# A Minibinder Interface on the GatB/Yqey Domain Protein

The target was the GatB/Yqey domain protein from Acidobacteriaceae.

Target sequence: MSEPGALETLISQQIVTAMKAHDADRTGALRLIKNALKNKSIEKRAPLTQAEGEQTLASMIKQRRDSIEQFSKGNRPDLVAKEQAEIVIIEEFLPKALDEAGLAALVSEALAELEGSLGHKPTQKEIGPAMKAVQGKLQAASLRADGRAVSELVKKALAG

Starting binder sequence: SREERIRLFFAELFRAPEAFFALFDEFFDRLEERAPGGDGDAYQFIQNARRRFQIFFIDVTQALRAAQDRFLRRARR

The two are predicted to dock like this:
Amino acid sequence: MSEPGALETLISQQIVTAMKAHDADRTGALRLIKNALKNKSIEKRAPLTQAEGEQTLASMIKQRRDSIEQFSKGNRPDLVAKEQAEIVIIEEFLPKALDEAGLAALVSEALAELEGSLGHKPTQKEIGPAMKAVQGKLQAASLRADGRAVSELVKKALAG
Amino acid sequence: SREERIRLFFAELFRAPEAFFALFDEFFDRLEERAPGGDGDAYQFIQNARRRFQIFFIDVTQALRAAQDRFLRRARR
């Protein structure tokens, strides 16, 4: 179980390590992570929980993916590469993201287990319990998935 | 389109405050390394200055987002 502020402490330690290795690009990306986490901690007026820190990192990734879209449209592959490199570093501090095939398999497993508990095939009436079951399996396996993708797959599975 | 050009311009512009923050964060780290005792008057001054800079950075970023929204609204006319 992580203490509040543990991610913030880890990032600060990683900055020192990257500086000693003379890795300027990594040091810069880590300072951006430190900034985002500190801003959230100031807003909260307390150290961040692990979940709050991870949510902040996920938001940073989303912002960078939005920028990549704009830089691609503007024919700026130099800026796209920079954003992508930062995403790679941010992802080091998040659980592994599940791909579409893996997520579909996990959703199918969760709904099969829910069916066993209910005694009948889940329908749209069970969307709440179905979402909870899927999120529970993701958490237990220390996996991450896009919430919209999870919702879409669960809704599709319950319609069939 | 004009909306796409505005979005591209601000996507790059939003990175400028982040770059400045990273430089100032390193500057404050170096000052803290030189502050004796870790809880003396110099250390507290450095922490207060760092906090004020972080709040200013938040305000600047919010102002840039408001500007982007205004430019996008004008482009949609």
């Amino acid at each position: 179980m992580s203490e509040p502020g543990a991610l913030e402490t880890l990032i600060s330690q990683q900055i020192v390590t990257a500086m000693k290795a003379h890795d300027a690009d990594r040091t810069g990306a880590l300072r951006l992570i430190k900034n985002a986490l500190k801003n959230k901690s100031i807003e909260k007026r307390a150290p961040l929980t692990q979940a709050e820190g991870e949510q902040t990192l996920a938001s940073m990734i989303k912002q960078r993916r939005d920028s990549i879209e704009q830089f691609s449209k503007g024919n700026r592959p130099d800026l796209v590469a920079k954003e992508q490199a930062e995403i790679v570093i941010i992802e080091e501090f998040l659980p592994k993201a599940l791909d579409e095939a893996g997520l579909a398999a996990l959703v199918s497993e969760a709904l099969a287990e829910l069916e066993g508990s209910l005694g009948h095939k889940p329908t749209q009436k069970e969307i709440g319990p179905a979402m909870k079951a899927v999120q529970g399996k993701l958490q237990a396996a220390s996996l991450r998935a896009d919430g919209r993708a999870v919702s879409e797959l669960v809704k599709k599975a319950l319609a069939g | 389109s004009r909306e796409e050009r505005i979005r591209l311009f601000f996507a790059e512009l939003f990175r400028a405050p982040e770059a400045f923050f990273a430089l100032f964060d390193e500057f404050f780290d170096r000052l803290e390394e030189r502050a004796p005792g870790g809880d003396g008057d110099a250390y507290q001054f450095i922490q207060n200055a760092r906090r004020r800079f972080q709040i200013f950075f938040i305000d600047v970023t919010q102002a840039l987002r408001a500007a982007q929204d205004r430019f996008l609204r004008r482009a949609r006319r």

The structures and the effects on binding described here were all computed by a structure prediction model, and none was measured in the laboratory.

## Charged positions on helix 1 and the F57 contact

The first mutant, R15E/D25H, changed two charged residues on the binder's helix 1. It was predicted to weaken binding severely relative to the starting design, the first parent sequence. In that parent, binder R15 formed salt bridges with the target's E83 and E86, although it also lay near the like-charged R64 and K82. Binder D25 packed against the target's R31 and K34 and paired with both through salt bridges. The model gave no reliable placement for the mutant, so its new contacts could not be read. A likely reason is lost charge pairing: E15 would face two target acids, and H25 lacks the aspartate's full negative charge. The two effects could not be separated.

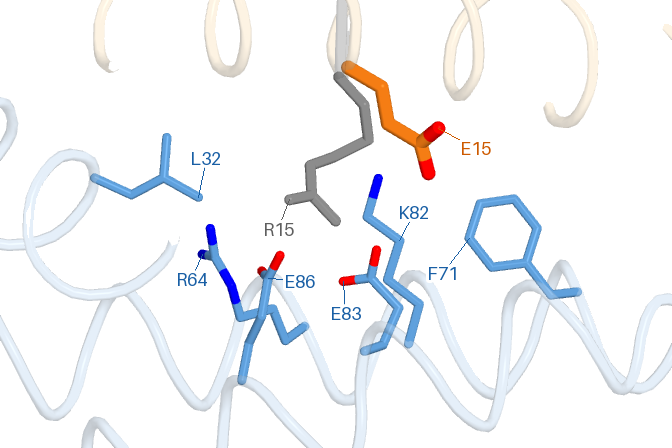
Close-up of R15E laid onto the earlier design's pose, with the old side chain gray, the new one orange and target residues in blue, including R64, K82, E83 and E86. Throughout, dashed lines are the polar contacts of just the one model drawn; the discussion ignores those that don't recur across predictions.

E12V/F57E combined a substitution on helix 1 with one on helix 2. This mutant, too, was predicted to weaken binding by a large margin. In the parent sequence, binder E12 packed against the target's F71 and L79 and formed a salt bridge with R76, while binder F57 packed on the target's N35. Valine cannot form that salt bridge, and glutamate replaces an aromatic ring with a charge. Either loss might have contributed, but the docked arrangement was too uncertain to show which mattered.

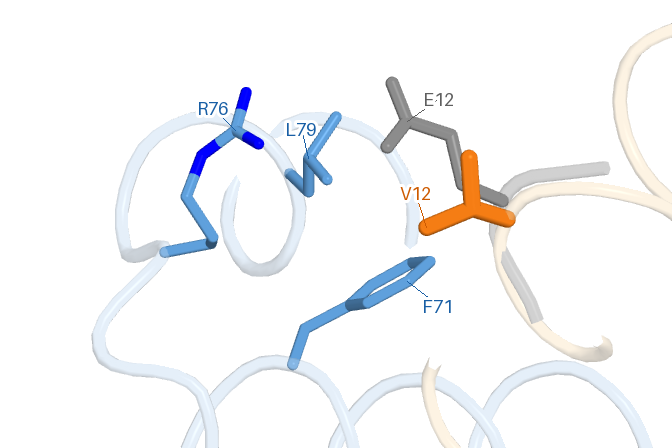
Close-up of E12V, with the target's F71, R76 and L79 drawn.

## From the middle of helix 1 to the far end of helix 2

E18Q/R51H removed one charge from each helix. The pair was predicted to strengthen binding, and both substitutions were carried into the new parent sequence. On helix 1, E18 had packed on the target's L32 and formed a salt bridge with R64; Q18 kept the packing and replaced the salt bridge with a hydrogen bond. On helix 2, R51 had only grazed the target's I42, whereas H51 packed against it, and the neighbouring binder residue I55 did so as well. The fuller contact with this nonpolar side chain may explain the gain, though neither substitution was tested alone.

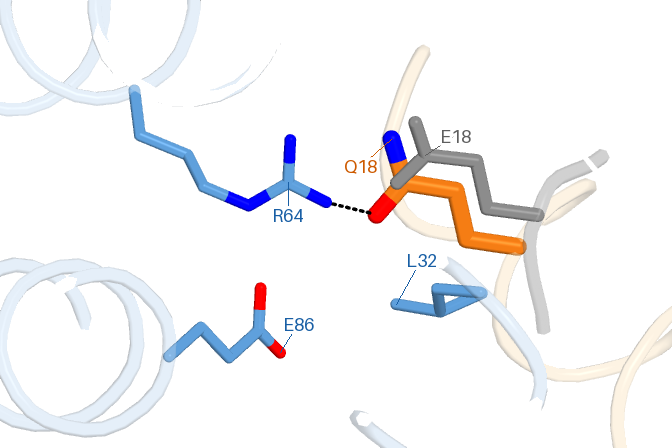
Close-up of E18Q, with the target's L32, R64 and E86 drawn.

D25W placed a large aromatic side chain at a position already varied in the first mutant, this time as a single substitution. The predicted result was much weaker binding than that of the parent sequence. D25 had packed against the target's R31 and K34 while forming salt bridges with both. Tryptophan has no negative charge to offer these basic residues, and its bulk may also have been hard to fit. No dependable pose emerged to distinguish the two explanations, but here the loss could be assigned to position 25 itself.

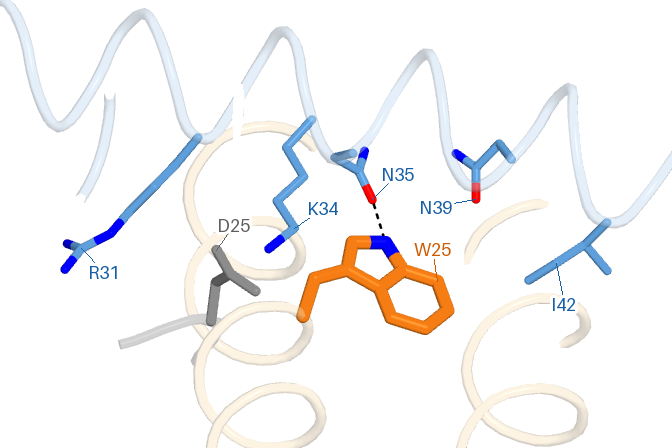
Close-up of D25W, with the target's R31, K34, N35, N39 and I42 drawn.

Q62K introduced a positive charge on helix 2. Alone, it was predicted to strengthen binding, and K62 joined Q18 and H51 in the parent sequence. Neither the glutamine nor the lysine made a steady contact with the target, so the interface offered no explanation for the improvement.

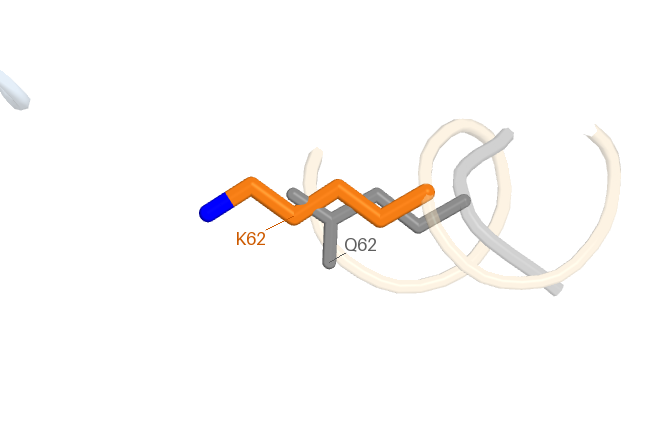
Close-up of Q62K, where no target residue lies close enough to be drawn.

## The R31 and K34 patch, K73, and the N35 to I42 stretch

D29E/I55V made two conservative changes, lengthening an acid on helix 1 and trimming an aliphatic side chain on helix 2. Binding was nevertheless predicted to weaken greatly. In the parent sequence, D29 formed a salt bridge with the target's R31, and I55 packed on the target's I42. The model did not settle on a trustworthy position for the mutant. Because glutamate keeps the negative charge, charge alone does not account for the result; a difference in side-chain size is possible, but the pair left its source unresolved.

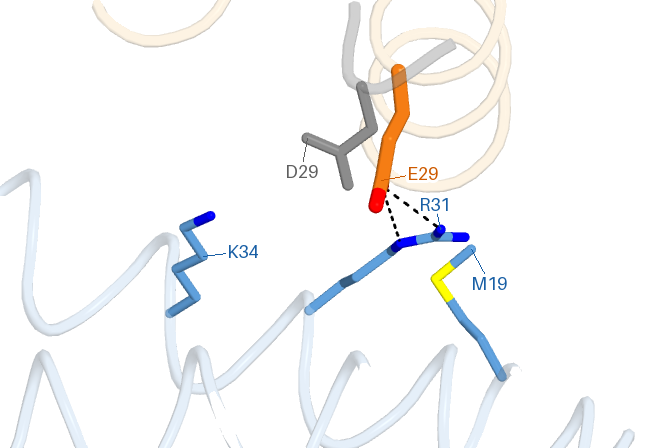
Close-up of D29E, with the target's M19, R31 and K34 drawn.

R15K/D25Q revisited two helix 1 positions with milder replacements. The mutant was predicted to weaken binding strongly against the parent sequence. R15 had bridged the target's E83 and E86, and D25 had bridged R31 and K34. Lysine preserves the positive charge at position 15, whereas glutamine removes the negative charge at position 25. The latter loss is therefore the more likely cause, in keeping with D25W, but the lack of a clear pose left the contribution of K15 open.

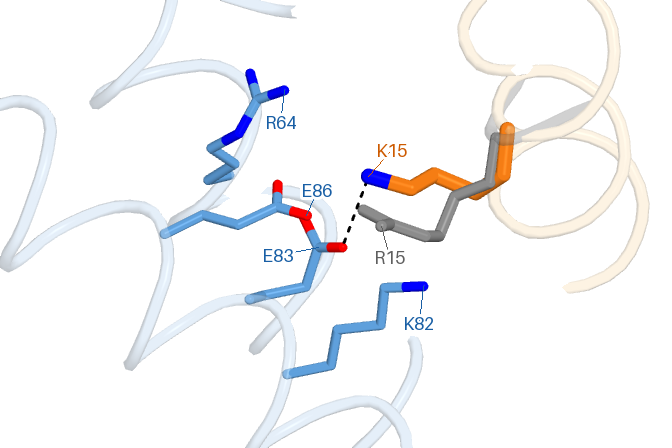
Close-up of R15K, with the target's R64, K82, E83 and E86 drawn.

E4L/Q54R altered the beginning of helix 1 and the middle of the helix 2 contact. Together the substitutions were predicted to weaken binding. E4 had formed a salt bridge with the target's K73; L4 merely packed against that lysine. Q54 had packed on the target's K38 and I42 and hydrogen-bonded to N35 and N39. R54 kept its hydrogen bond to N39 but lost the one to N35, as well as its contact with I42. Binder I55 and I58 also lost their packing on I42, and D25 its packing on K34. Removing an acid near K73 and adding a positive charge near K38 both seem poorly suited to this basic surface, although their separate costs are unknown.

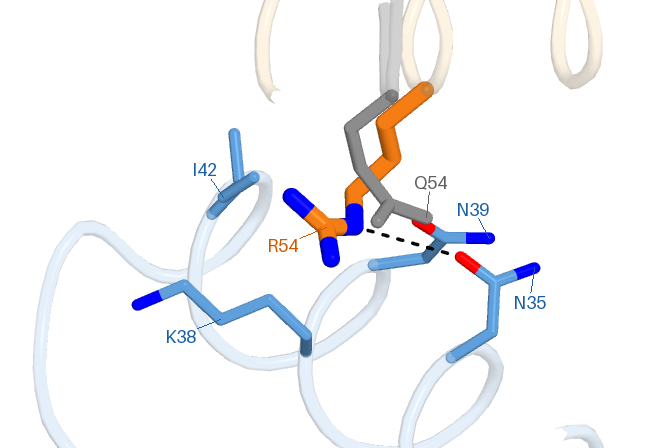
Close-up of Q54R, with the target's N35, K38, N39 and I42 drawn.

## Around G28, R31 and L32

F14R/A22V exchanged an aromatic residue for a charged one and enlarged a small aliphatic residue, both on helix 1. The mutant was predicted to strengthen binding, so R14 and V22 entered the parent sequence. F14 had made no steady contact with the target, and R14 came only marginally near the target's Q63 and S67. A22 had packed on the target's R31 alone, whereas V22 also reached G28 and L32. Valine's larger nonpolar surface is a plausible source of the gain, but F14R cannot be excluded. The improvement came despite the loss of Q18's hydrogen bond to the target's R64 and the approach of binder R50 to the like-charged R31.

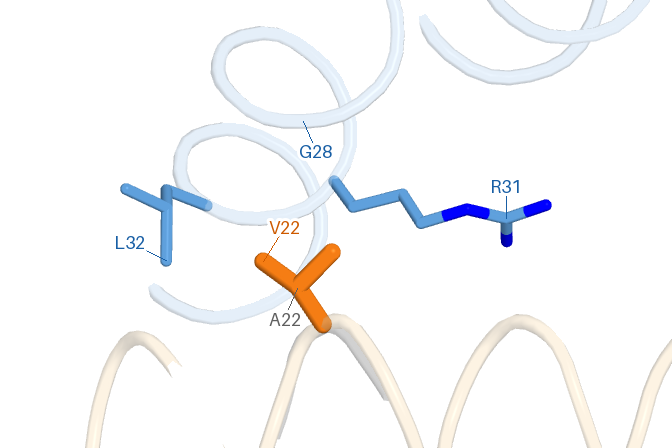
Close-up of A22V, with the target's G28, R31 and L32 drawn.

D29E/I55V was then repeated in this altered setting. The mutant was again predicted to weaken binding, this time plainly rather than severely. E29 retained the salt bridge with the target's R31 and added packing on the target's M19. V55, however, lost the contact that I55 had made with I42, perhaps because valine is smaller. Elsewhere, V22 no longer packed on R31, and D25 lost both its packing and its salt bridge with K34. The pairing still prevented the loss from being assigned to either substitution.

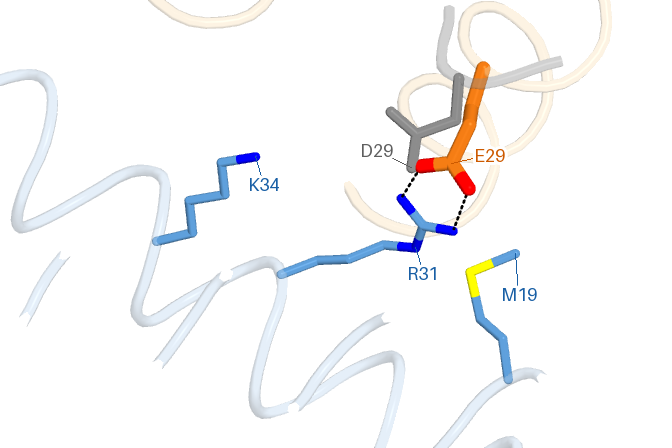
Close-up of D29E in the later parent, with the target's M19, R31 and K34 drawn.

A19E/D29E added one acid to helix 1 and lengthened another. Binding was predicted to weaken relative to the parent sequence. A19 had made no steady contact, while E19 formed a salt bridge with the target's K82; E29 kept D29's salt bridge with R31. Q18 also regained its hydrogen bond to R64. Against these apparent benefits, E12 lost its packing on L79, R15 on F71 and D25 on K34. The contacts did not give a clear reason for the result: an added salt bridge did not translate into a predicted gain.

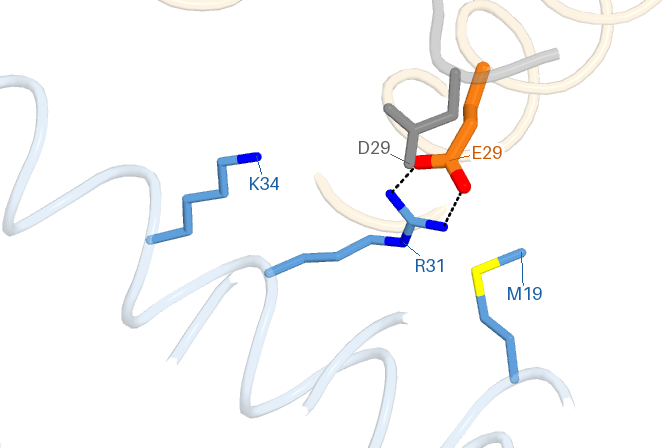
Close-up of D29E alongside A19E, with the target's M19, R31 and K34 drawn.

## From Q70, K73 and L79 back to R31

E4D/R7K made two charge-preserving substitutions near the start of helix 1. Predicted binding was essentially unchanged, and the parent sequence was retained. D4 maintained E4's salt bridge with the target's K73, and K7 packed on the target's Q70 as R7 had done. Preserving both charge and contact probably explains the similarity.

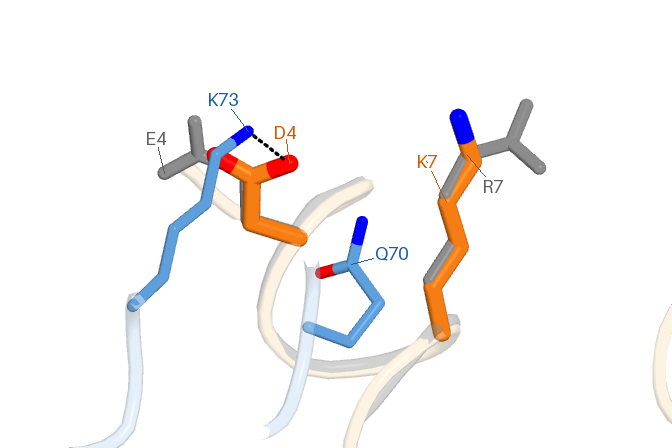
Close-up of E4D and R7K, with the target's Q70 and K73 drawn.

E4D/E12L kept the acid at position 4 but replaced the one at position 12 with an aliphatic residue. The mutant was predicted to bind about as well as the parent sequence, which was not replaced. D4 again paired with K73. L12 still packed on the target's F71 but lost E12's contact with L79 and its salt bridge with R76; R15 also stopped packing on F71. Leucine's nonpolar contact with F71 may have offset the missing charge pair.

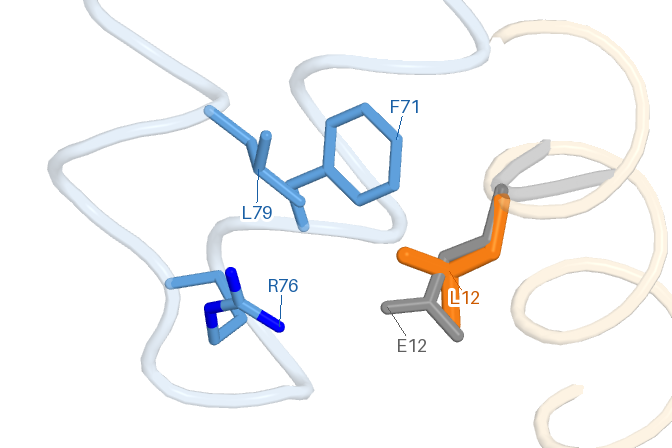
Close-up of E12L alongside E4D, with the target's F71, R76 and L79 drawn.

R7K was next examined alone. It left predicted binding at the level of the parent sequence, which continued unchanged. Arginine and lysine both packed on the target's Q70, suggesting that either long, positively charged side chain suits this position.

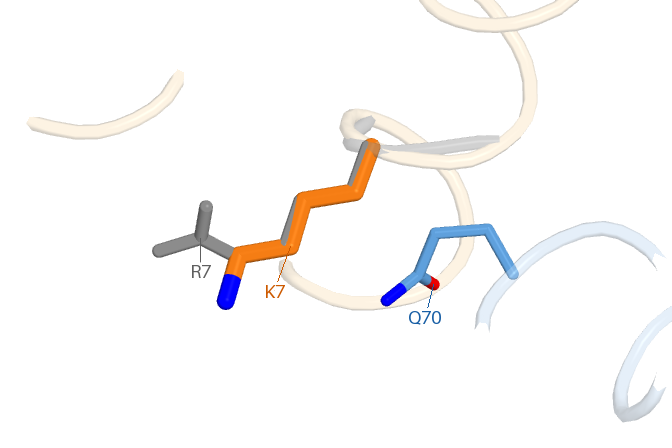
Close-up of R7K, with the target's Q70 drawn.

E4D/D25E exchanged the lengths of two acids without removing either charge. No clear change in binding was predicted, and neither substitution was carried forward. D4 held the salt bridge with K73. E25 retained its packing and salt bridge with the target's R31 but lost both interactions with K34. There were scattered changes nearby, including new packing of binder F21 on the target's L32 and the loss of V22's contact with R31. The retained negative charge at position 25 probably helped to preserve binding, in contrast to the uncharged tryptophan.

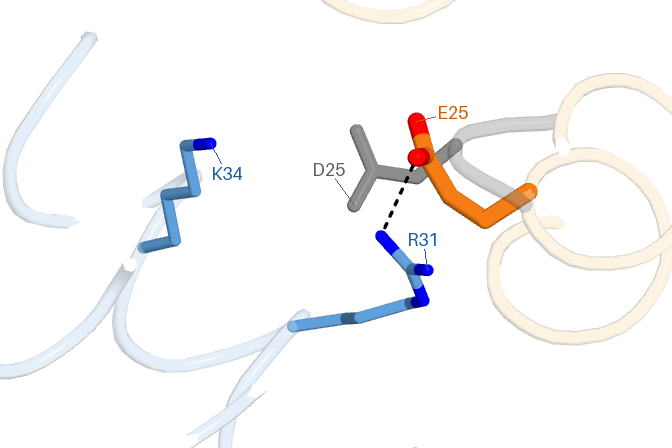
Close-up of D25E, with the target's R31 and K34 drawn.

E12L was also tested by itself. Its predicted binding was indistinguishable from that of the parent sequence, which was kept. As before, L12 packed on the target's F71 but gave up the contact with L79 and the salt bridge with R76. With no second substitution to compensate, this result suggests that the R76 salt bridge is dispensable when nonpolar packing on F71 remains.

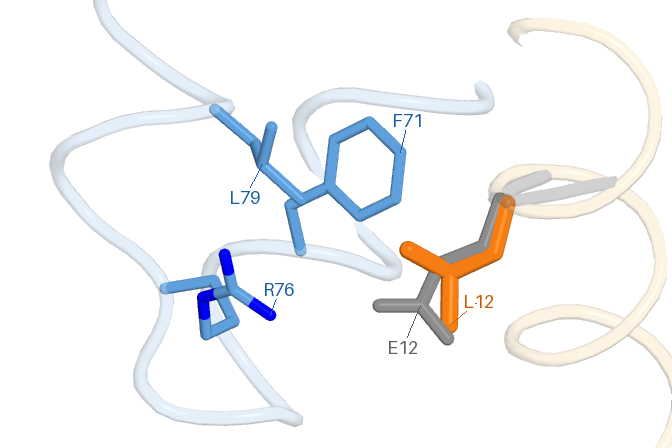
Close-up of E12L as a single substitution, with the target's F71, R76 and L79 drawn.

A19E/E26V added an acid at one helix 1 position and removed one at another. The mutant was predicted to match the parent sequence, so neither change was adopted. E19 approached the target's K82 only marginally. E26 had made slight contact with the target's R31, while V26 packed against it. Q18 regained its hydrogen bond to R64, but R15 lost packing on F71 and D25 lost packing on K34. These mixed changes are consistent with little net effect.

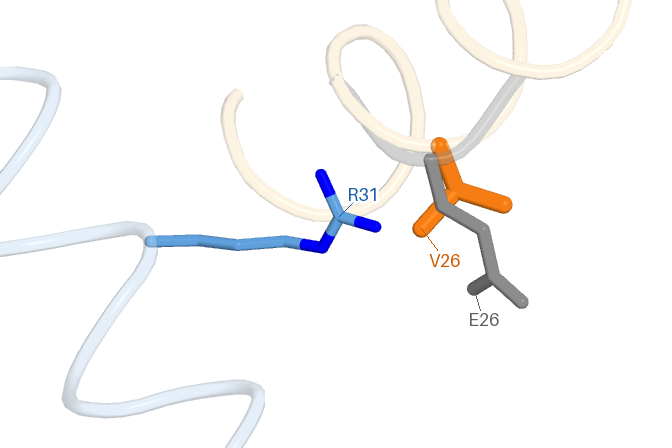
Close-up of E26V, with the target's R31 drawn.

The best design was therefore the parent sequence carrying F14R, E18Q, A22V, R51H and Q62K, predicted to bind far more strongly than the starting design.

Final binder sequence: SREERIRLFFAELRRAPQAFFVLFDEFFDRLEERAPGGDGDAYQFIQNARHRFQIFFIDVTKALRAAQDRFLRRARR

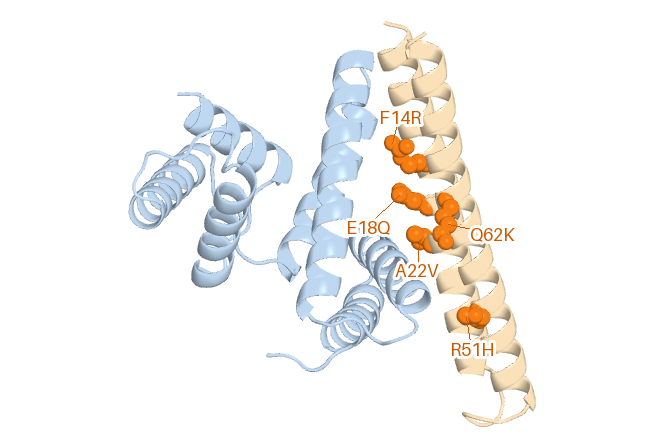
The whole final complex, with the target pale blue, the binder pale orange and the side chains that differ from the start shown as orange spheres.

## What this target wants from a binder

The predictions favor a binder whose helix 1 presents acids to the target's basic residues. Position 25 is the clearest case: tryptophan alone was severely unfavorable, and histidine and glutamine appeared only in severely weakened pairs, whereas glutamate was tolerated alongside E4D. An acid is also favored at position 4, facing K73. At position 29, aspartate is the safer choice, since glutamate appeared only in weakened mutants, though never alone.

Charge is not the whole requirement. Position 12 accepts either glutamate or leucine against F71, and position 7 accepts arginine or lysine against Q70. Arginine at position 15 is best kept facing E83 and E86, although its replacements were always tested together with changes at position 25. Valine at position 22 is favored for its broader contact with G28, R31 and L32, with the reservation that it arrived with F14R.

On helix 2, the predictions favor nonpolar contact with I42, including isoleucine at position 55, and glutamine at position 54 among N35, K38 and N39. They advise against a charge in place of F57, but that evidence, like the evidence for positions 54 and 55, comes from paired substitutions. Extra salt bridges are not dependable improvements, as A19E showed, and the benefit of Q62K remains unexplained by contacts.